An isoleucine near the end of a helix sits at the center of a largely hydrophobic patch on Ribonuclease VapC from Streptosporangiaceae. That patch was the site for a nanobody design run. The structures and outcomes described here came from a computer model, so they are plausible predictions that no experiment has checked.

The target, which may be one domain of the full protein: MIVIDAGALVKVLVEKGPSADAVRKRLVGESLTAPAHIDVEVLSVLRGLVLSGKLAADQAEAGLGLLEIMPLQRVPLPVYLRRGWQLRGNYSAYDALYLAVAETLSCPLVTSDARISRGNGARCEIEVFA

The starting nanobody, numbered sequentially along its chain rather than by an antibody scheme: EVQLQASGGGLVQAGGSLRLSCAASGRTSSILAMAWFRQAPGKEREFVTAIIPDIGMTSYTDSVKGRFTISRDNAKNTVYLEMNSLKPEDTAVYYCATIFYPKGKLLSDPEGYDYWGQGTQVTVSS

The predicted pose of the binder on its target:
Amino acid sequence: MIVIDAGALVKVLVEKGPSADAVRKRLVGESLTAPAHIDVEVLSVLRGLVLSGKLAADQAEAGLGLLEIMPLQRVPLPVYLRRGWQLRGNYSAYDALYLAVAETLSCPLVTSDARISRGNGARCEIEVFA
Amino acid sequence: EVQLQASGGGLVQAGGSLRLSCAASGRTSSILAMAWFRQAPGKEREFVTAIIPDIGMTSYTDSVKGRFTISRDNAKNTVYLEMNSLKPEDTAVYYCATIFYPKGKLLSDPEGYDYWGQGTQVTVSS
């Protein structure tokens, strides 16, 4: 079991190359969990990539199709808000909820953002794929 | 415009093995996922396993985990189901299916699938 954040998931859905392939390989045989806001974050990242010309619209649409069908357990946010608040000094609210879920499930967080691994106060393993 | 040909079924003793294949032809480049379902007499069609090749994910129903393996030959658009440690309760017609157009359904939901093969019979005797 792993918790995956939006940045790492976008790599899986739309990117090609060794970095994205490393994340795909890491997901083999794993069940995936995320806080329920992950879908909006992925949508927002894909929108930004298309508007900036870094991703074709049909590639973003294919990525959203994969997100719709892939097995991903989405957890409700309210249970994690108190722990997210405790982490506020070192992490954004968005990142803190990924950490809170990973801590509660006693599993690693898979992320594409190395800054999360440099923060203080998280009680979960953090695996960075840059 | 995709045709699916399932094959490899047969009669086998409990504890035995079979390999099913599902060959896809036609417009195969747009397939998002390929899956196996099964239907025993008098029962509803049930999900067995699926593969999402572009992201390298596989999914299995609990009763087949560790016994069944789905794989894909990317060069030939063929999906395989390796079935080991077969049990009499695995007796069913096995259908392969594909997703082209996402419909907001789980991989385990047959209503999410666009094209279906004709099925192949698997019979496991005790």

The central isoleucine was the target's Ile69, with Gly65, Leu66 and Glu68 on the same helix and Met70 and Pro71 in the following loop. The nanobody's CDR2 and CDR3 loops covered this stretch, and CDR2 also reached the target's Val12, Arg24 and Leu32. Each step made a pair of changes to the nanobody and compared the result with the working design, the best one so far.

The run began with Ala33Tyr + Gly56Trp. Ala33 in CDR1 had grazed the target's Ile69, and Gly56 in CDR2 its Val28. Predicted affinity was far lower, and the starting design stayed. The model found no reliable way to dock the variant, perhaps because aromatic rings could not fit where such small residues had been.

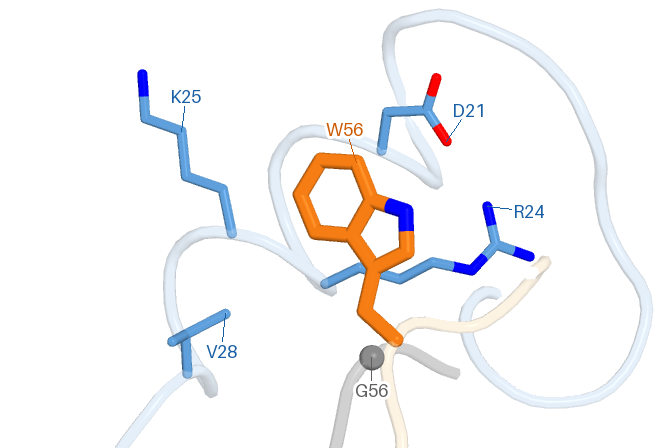
Gly56Trp near the target's Asp21, Arg24, Lys25 and Val28, with the old residue in gray, the new one in orange and the target's residues in blue. Only one of the repeated predictions is pictured each time, with dashes for its possible hydrogen bonds; the description keeps to bonds found in a majority of the models.

Next came Ile52Val + Pro102Val. Ile52 in CDR2 had rested on the target's Ile69 and Met70, and Pro102 in CDR3 on its Gly65 and Glu68. This was a much poorer predicted binder and was dropped. Its placement was uncertain. Valine is hydrophobic too, but it may have offered too little reach at 52 or too little backbone restraint at 102.

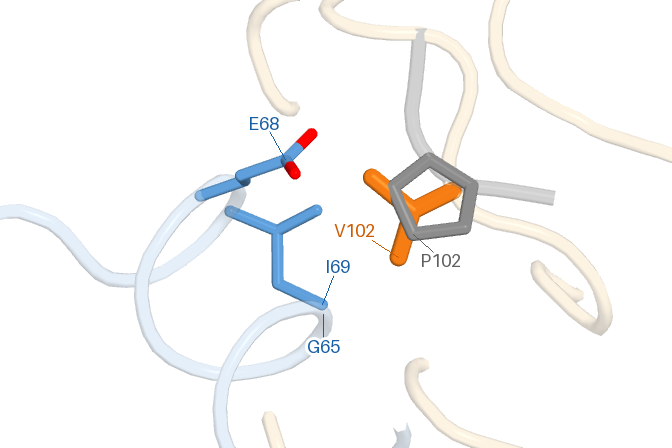
Pro102Val beside the target's Gly65, Glu68 and Ile69.

Ile52Tyr + Met57Thr altered the same isoleucine along with a CDR2 methionine that lay across the target's Leu32, Met70 and Pro71. The pair gave far lower predicted affinity and was discarded. No dependable complex emerged. Tyrosine could have crowded the middle of the patch, while threonine is probably too short to cover what methionine did.

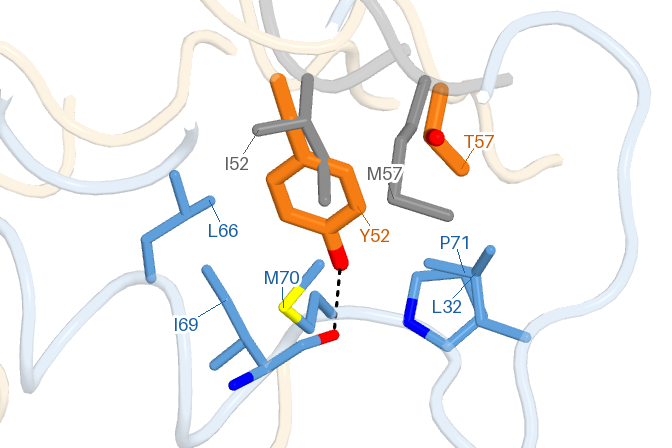
Ile52Tyr + Met57Thr with the target's Leu32, Leu66, Ile69, Met70 and Pro71.

Met57Ser + Tyr101Ser combined another replacement of that methionine with a change at a CDR3 tyrosine that had no consistent target contact. The result was a far poorer predicted binder, so the starting design remained. The model could not settle on a pose. Lost hydrophobic cover at 57 would fit both this step and the previous one, although Tyr101 may also have supported its loop.

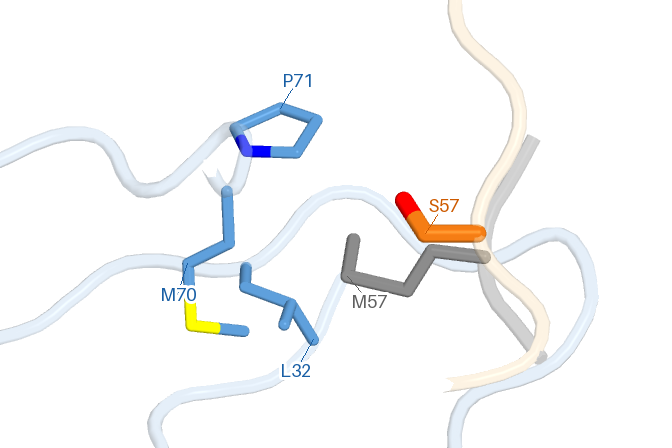
Met57Ser near the target's Leu32, Met70 and Pro71.

In Leu32Met + Leu107Ala, the nanobody's Leu32 in CDR1 had only brushed the target's Leu66 and Ile69, whereas Leu107 in CDR3 had pressed against Ile69 and Pro71. Predicted affinity was higher, and this became the working design. Met32 lay along the target's Gly65, Leu66 and Ile69, and Ala107 formed a backbone-to-backbone hydrogen bond with Ile69. The nanobody's Asp54 lost a backbone hydrogen bond to the target's Arg24 but settled against Leu66, and its Ser59 met Pro71. Flexible methionine may have followed the helix better, and the smaller alanine may have let the backbones approach.

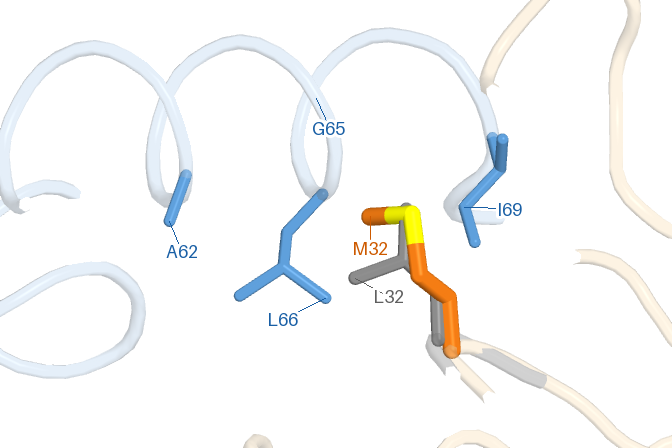
Leu32Met beside the target's Ala62, Gly65, Leu66 and Ile69.

Phe100Val + Pro110Glu changed CDR3 residues that had no lasting contact with the target. The variant was a better predicted binder and was carried forward. Neither new residue engaged the target steadily, and the nanobody's Met32 stopped packing against Ile69, so the contacts did not explain the gain. An effect on loop shape is possible.

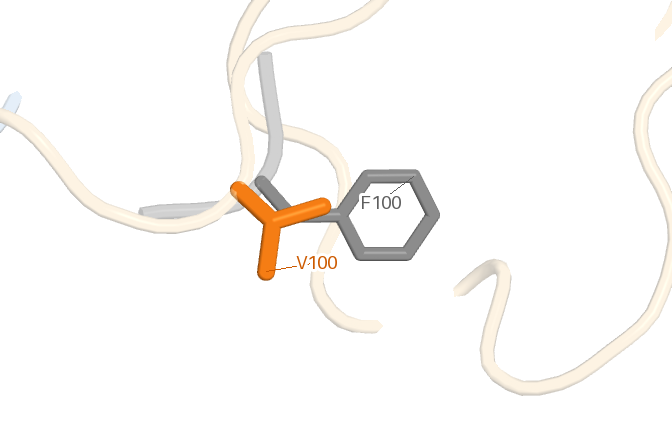
Phe100Val, with no target residue close enough to be drawn.

Ile52Asp + Pro102Arg introduced charges where isoleucine had covered the target's Ile69 and Met70 and proline had sat on its Gly65. Predicted affinity was much lower, and both changes were rejected. There was no trustworthy pose to inspect. Burying aspartate against hydrophobic groups is usually costly, and arginine lacks proline's compact, rigid shape.

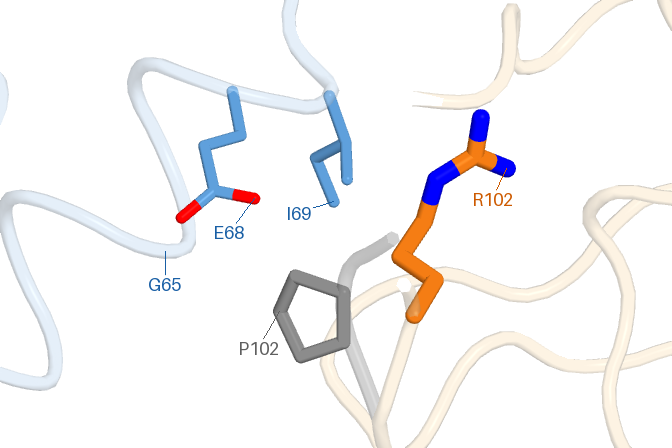
Pro102Arg, with the variant laid onto the earlier design's pose, near the target's Gly65, Glu68 and Ile69.

The next step was Asp54Gly + Ile99Lys. Asp54 in CDR2 had leaned on the target's Leu66, and Ile99 in CDR3 on its Ile69. This made a far poorer predicted binder and was not kept. Gly54 only skimmed the target's Val12 and Arg24, while Lys99 still lay against Ile69. Glycine may have loosened CDR2, or lysine may have brought a charge too near the hydrophobic center.

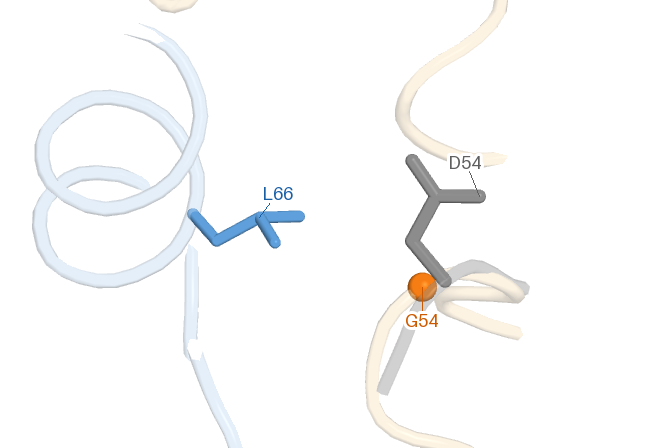
Asp54Gly beside the target's Leu66.

Asp54Thr + Lys103Tyr revisited the aspartate on the target's Leu66 and replaced a CDR3 lysine that lightly touched its Glu68. Predicted affinity came out far lower, leaving the working design unchanged. Thr54 grazed the target's Arg24 and Leu66, Tyr103 grazed Glu68, and the nanobody's Ile55 lost its packing on Leu13 and Leu66. Branched threonine might have displaced CDR2, and tyrosine removed a possible attraction to the glutamate.

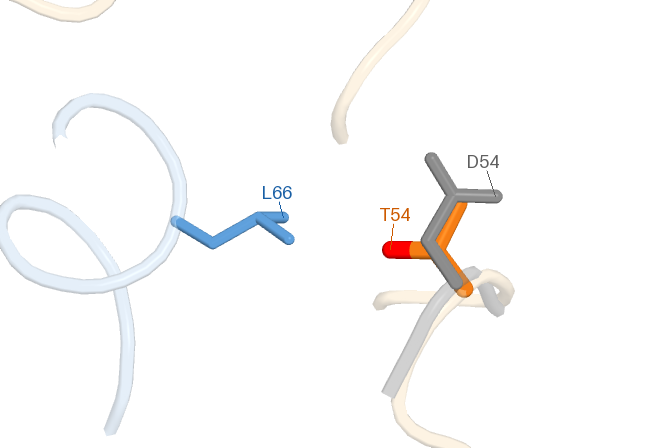
Asp54Thr beside the target's Leu66.

Met32Leu + Ile99Phe restored the original leucine where methionine had covered the target's Gly65 and Leu66, and enlarged a residue resting on its Ile69. The variant was a much poorer predicted binder and was set aside. Both new side chains packed against Ile69, while the nanobody's Ile55 came off Leu66. Contact seemed to have bunched around Ile69 at the expense of the rest of the helix, though either change could have been responsible.

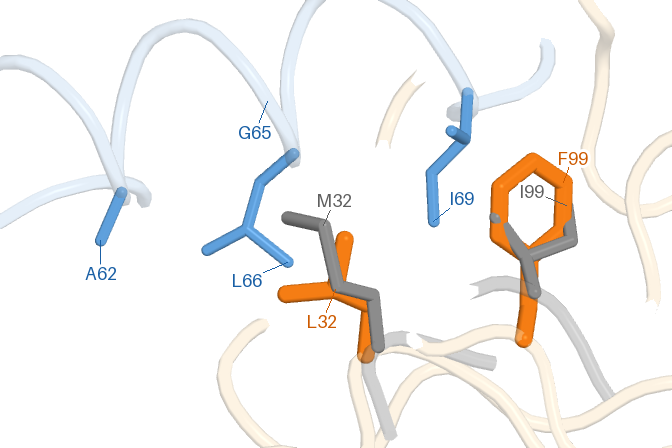
Met32Leu + Ile99Phe with the target's Ala62, Gly65, Leu66 and Ile69.

Ile52Leu + Asp54Ala both fell in CDR2, where isoleucine had contacted the target's Ile69 and Met70 and aspartate its Leu66. Predicted affinity was higher, and the working design took both changes. Leu52 kept the same partners, Ala54 touched Leu66 only lightly, and the nanobody's Ile55 no longer packed on Leu66 or Met70. Extra contact was therefore not the explanation. Leucine may have fitted more comfortably, or removing a charge beside Leu66 may have helped.

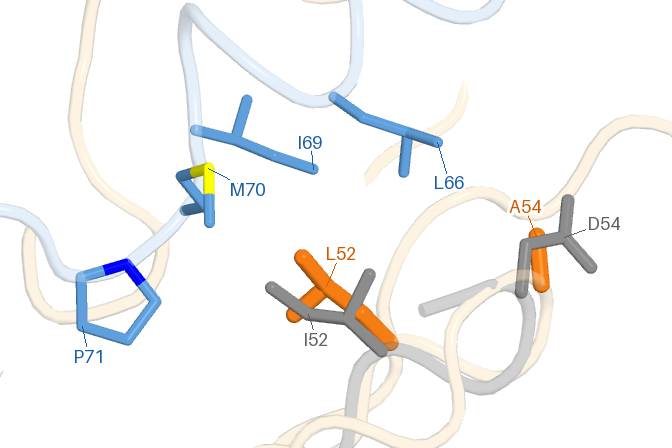
Ile52Leu + Asp54Ala with the target's Leu66, Ile69, Met70 and Pro71.

Then came Ile55Glu + Gly104Lys. Ile55 in CDR2 had sat against the target's Val12, and the backbone of Gly104 in CDR3 had hydrogen-bonded to its Glu68. This far poorer predicted binder went no further. It could not be docked with confidence. Glutamate is an unlikely partner for valine, and lysine may have disturbed a backbone shape that glycine allowed.

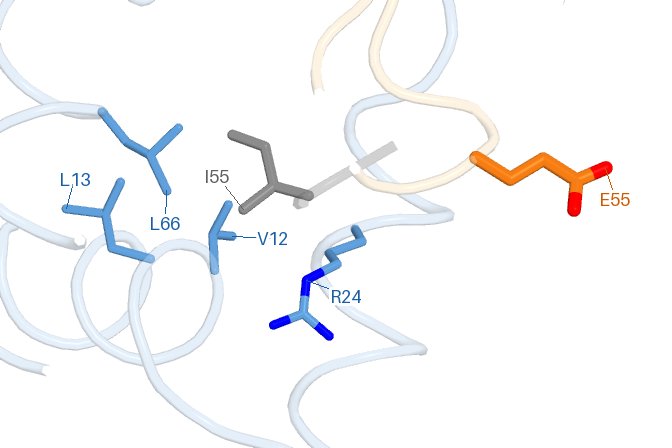
Ile55Glu, with the variant laid onto the earlier design's pose, near the target's Val12, Leu13, Arg24 and Leu66.

Ser59Thr + Pro102Gly changed a CDR2 serine resting on the target's Pro71 and the proline that by then spanned its Gly65, Glu68 and Ile69. Predicted affinity was much lower, and the pair was dropped. Neither new residue held a steady target contact. Glycine removes both proline's packing surface and its stiffness, a plausible cause, although the threonine was not tested separately.

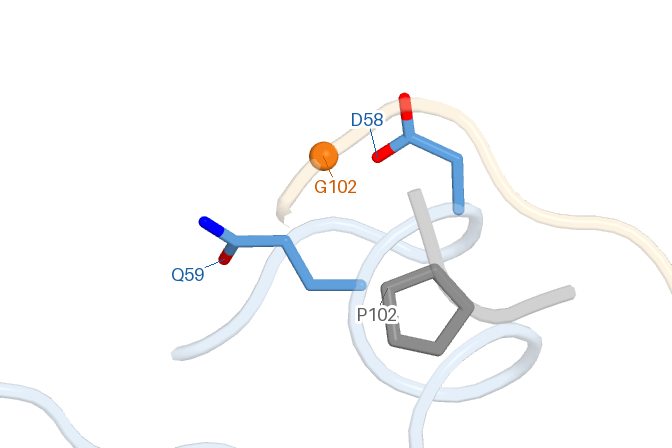
Pro102Gly, with the old binder laid onto the new pose, near the target's Asp58 and Gln59.

In Met32Glu + Leu106Asn, the methionine had covered the target's Gly65 and Leu66, while Leu106 in CDR3 had skimmed its Glu68, Ile69, Met70, Leu72 and Arg74. The outcome was a far poorer predicted binder, which was rejected. Glu32 just reached Leu66 and Ile69, and Asn106 stayed in loose contact with the target from Glu68 to Pro71. The nanobody's Ala54 gained packing on Leu66, but its Pro102 left Gly65. The polar replacements probably suited this hydrophobic surface less well.

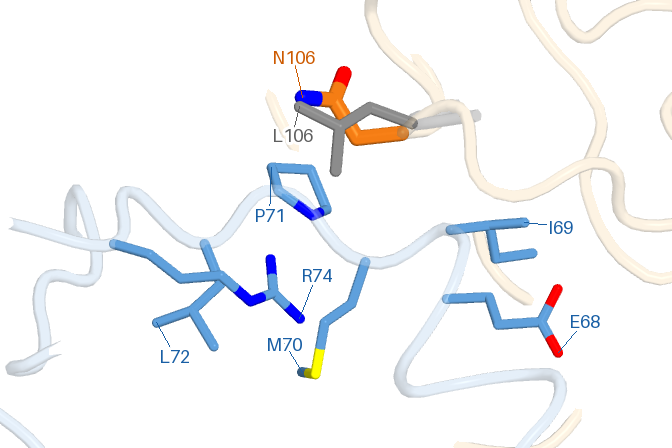
Leu106Asn near the target's Glu68, Ile69, Met70, Pro71, Leu72 and Arg74.

Ala33Asn + Ala107Val replaced a CDR1 alanine that grazed the target's Ile69 and the CDR3 alanine whose backbone bonded to it. Predicted affinity was far lower, so the working design stood. Val107 kept the hydrogen bond and added packing on Ile69 and Pro71, but Asn33 had no steady target contact and the nanobody's Ser59 lost Pro71. Asparagine may have fitted badly within the nanobody, or valine may have nudged Ser59 away.

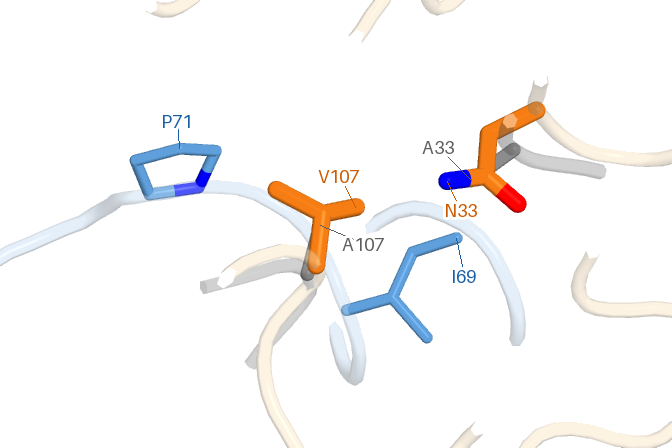
Ala107Val + Ala33Asn with the target's Ile69 and Pro71.

Ser59Asp + Ala107Thr changed the serine on the target's Pro71 and, again, the alanine bonded to its Ile69. This was a better predicted binder and became the working design. Asp59 stayed against Pro71, while Thr107 kept the backbone bond and also packed on Ile69. Threonine may have added contact without dislodging position 59. It is nearly the same shape as valine, however, so the contrast with the previous step could equally reflect the accompanying changes.

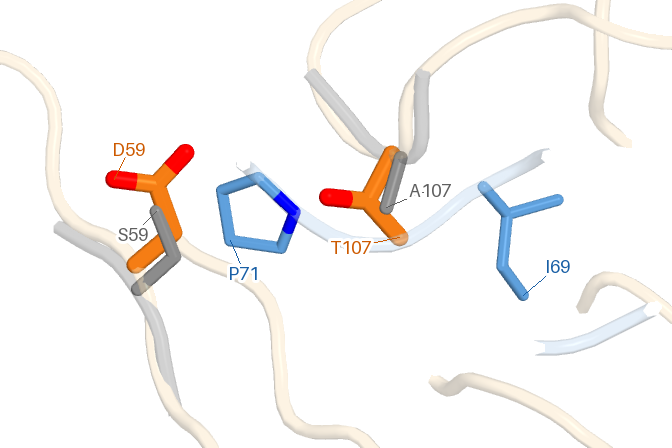
Ala107Thr + Ser59Asp with the target's Ile69 and Pro71.

Ala54Arg + Lys103Met acted on light contacts, alanine's with the target's Arg24 and Leu66 and lysine's with its Glu68. Predicted affinity ended up far lower, and neither change was kept. Arg54 brushed the target's Arg24, Ala62 and Leu66, Met103 brushed Glu68, and the nanobody's Pro102 lost its packing on Glu68. Charge offers a possible reason, since the pair put one arginine near another and removed a positive group near the glutamate.

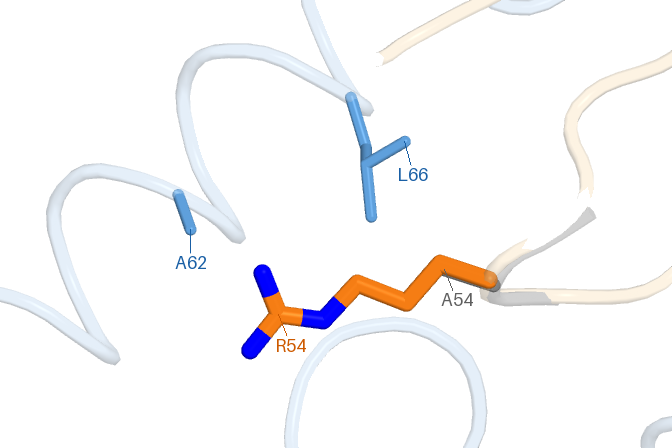
Ala54Arg near the target's Ala62 and Leu66.

Pro102Asp + Lys105Leu replaced the proline on the target's Gly65, Glu68 and Ile69 and a CDR3 lysine at the fringe of Glu68 and Ile69. The variant was a much poorer predicted binder and was discarded. The model gave no convincing complex. Besides sacrificing the proline ring, the pair added a negative charge and removed a positive one near Glu68, which may have made the approach unfavorable.

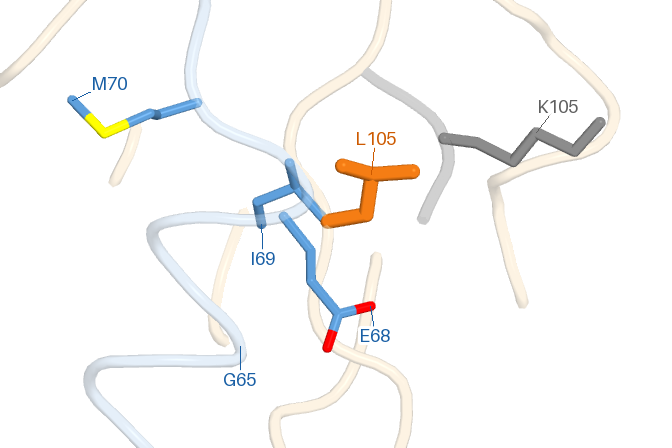
Lys105Leu, with the variant laid onto the earlier design's pose, near the target's Gly65, Glu68, Ile69 and Met70.

The best design overall was the one reached with Ser59Asp + Ala107Thr. It carried Leu32Met + Ile52Leu + Asp54Ala + Ser59Asp + Phe100Val + Pro110Glu + Leu107Thr relative to the start. Its interface was modelled with confidence, and it was a far better predicted binder than the starting nanobody.

Its sequence: EVQLQASGGGLVQAGGSLRLSCAASGRTSSIMAMAWFRQAPGKEREFVTAILPAIGMTDYTDSVKGRFTISRDNAKNTVYLEMNSLKPEDTAVYYCATIVYPKGKLTSDEEGYDYWGQGTQVTVSS

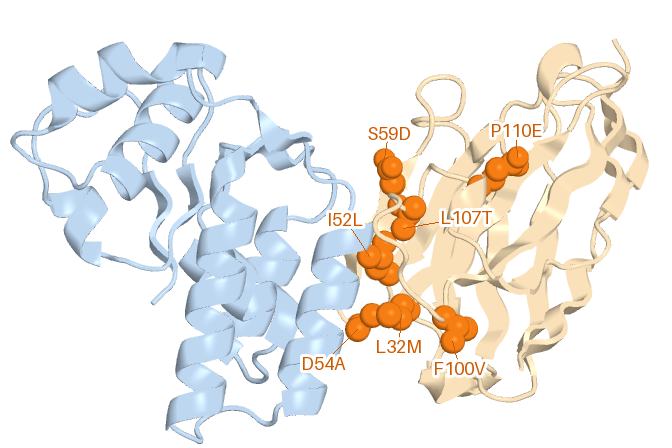
The whole final complex, with the target in pale blue, the nanobody in pale orange and the side chains that differ from the start as orange spheres.

For this target, the predictions favored close hydrophobic cover around Ile69, supplied by the nanobody's Leu52, Ile99 and Pro102. They favored methionine at nanobody position 32 over the target's Gly65 and Leu66, methionine at 57 over Met70 and Pro71, and isoleucine at 55 against Val12. Backbone hydrogen bonds completed the interface, from the nanobody's Gly104 to the target's Glu68 and from Thr107 to Ile69. Small residues suited nanobody positions 33 and 54, with alanine preferred, while aspartate was accommodated at 59 beside the target's Pro71.

The predictions disfavored variants with charges at nanobody positions 32, 52, 55 or 99, short polar residues at 57, or aromatic bulk at 33, 52, 56 or 99. Every variant that replaced Pro102 fared much worse, as did those that removed Lys103 or Lys105 near the target's Glu68. Because the changes always came in pairs, these are leanings rather than rules for single residues, but together they favor a snug aliphatic surface with charge kept to its rim.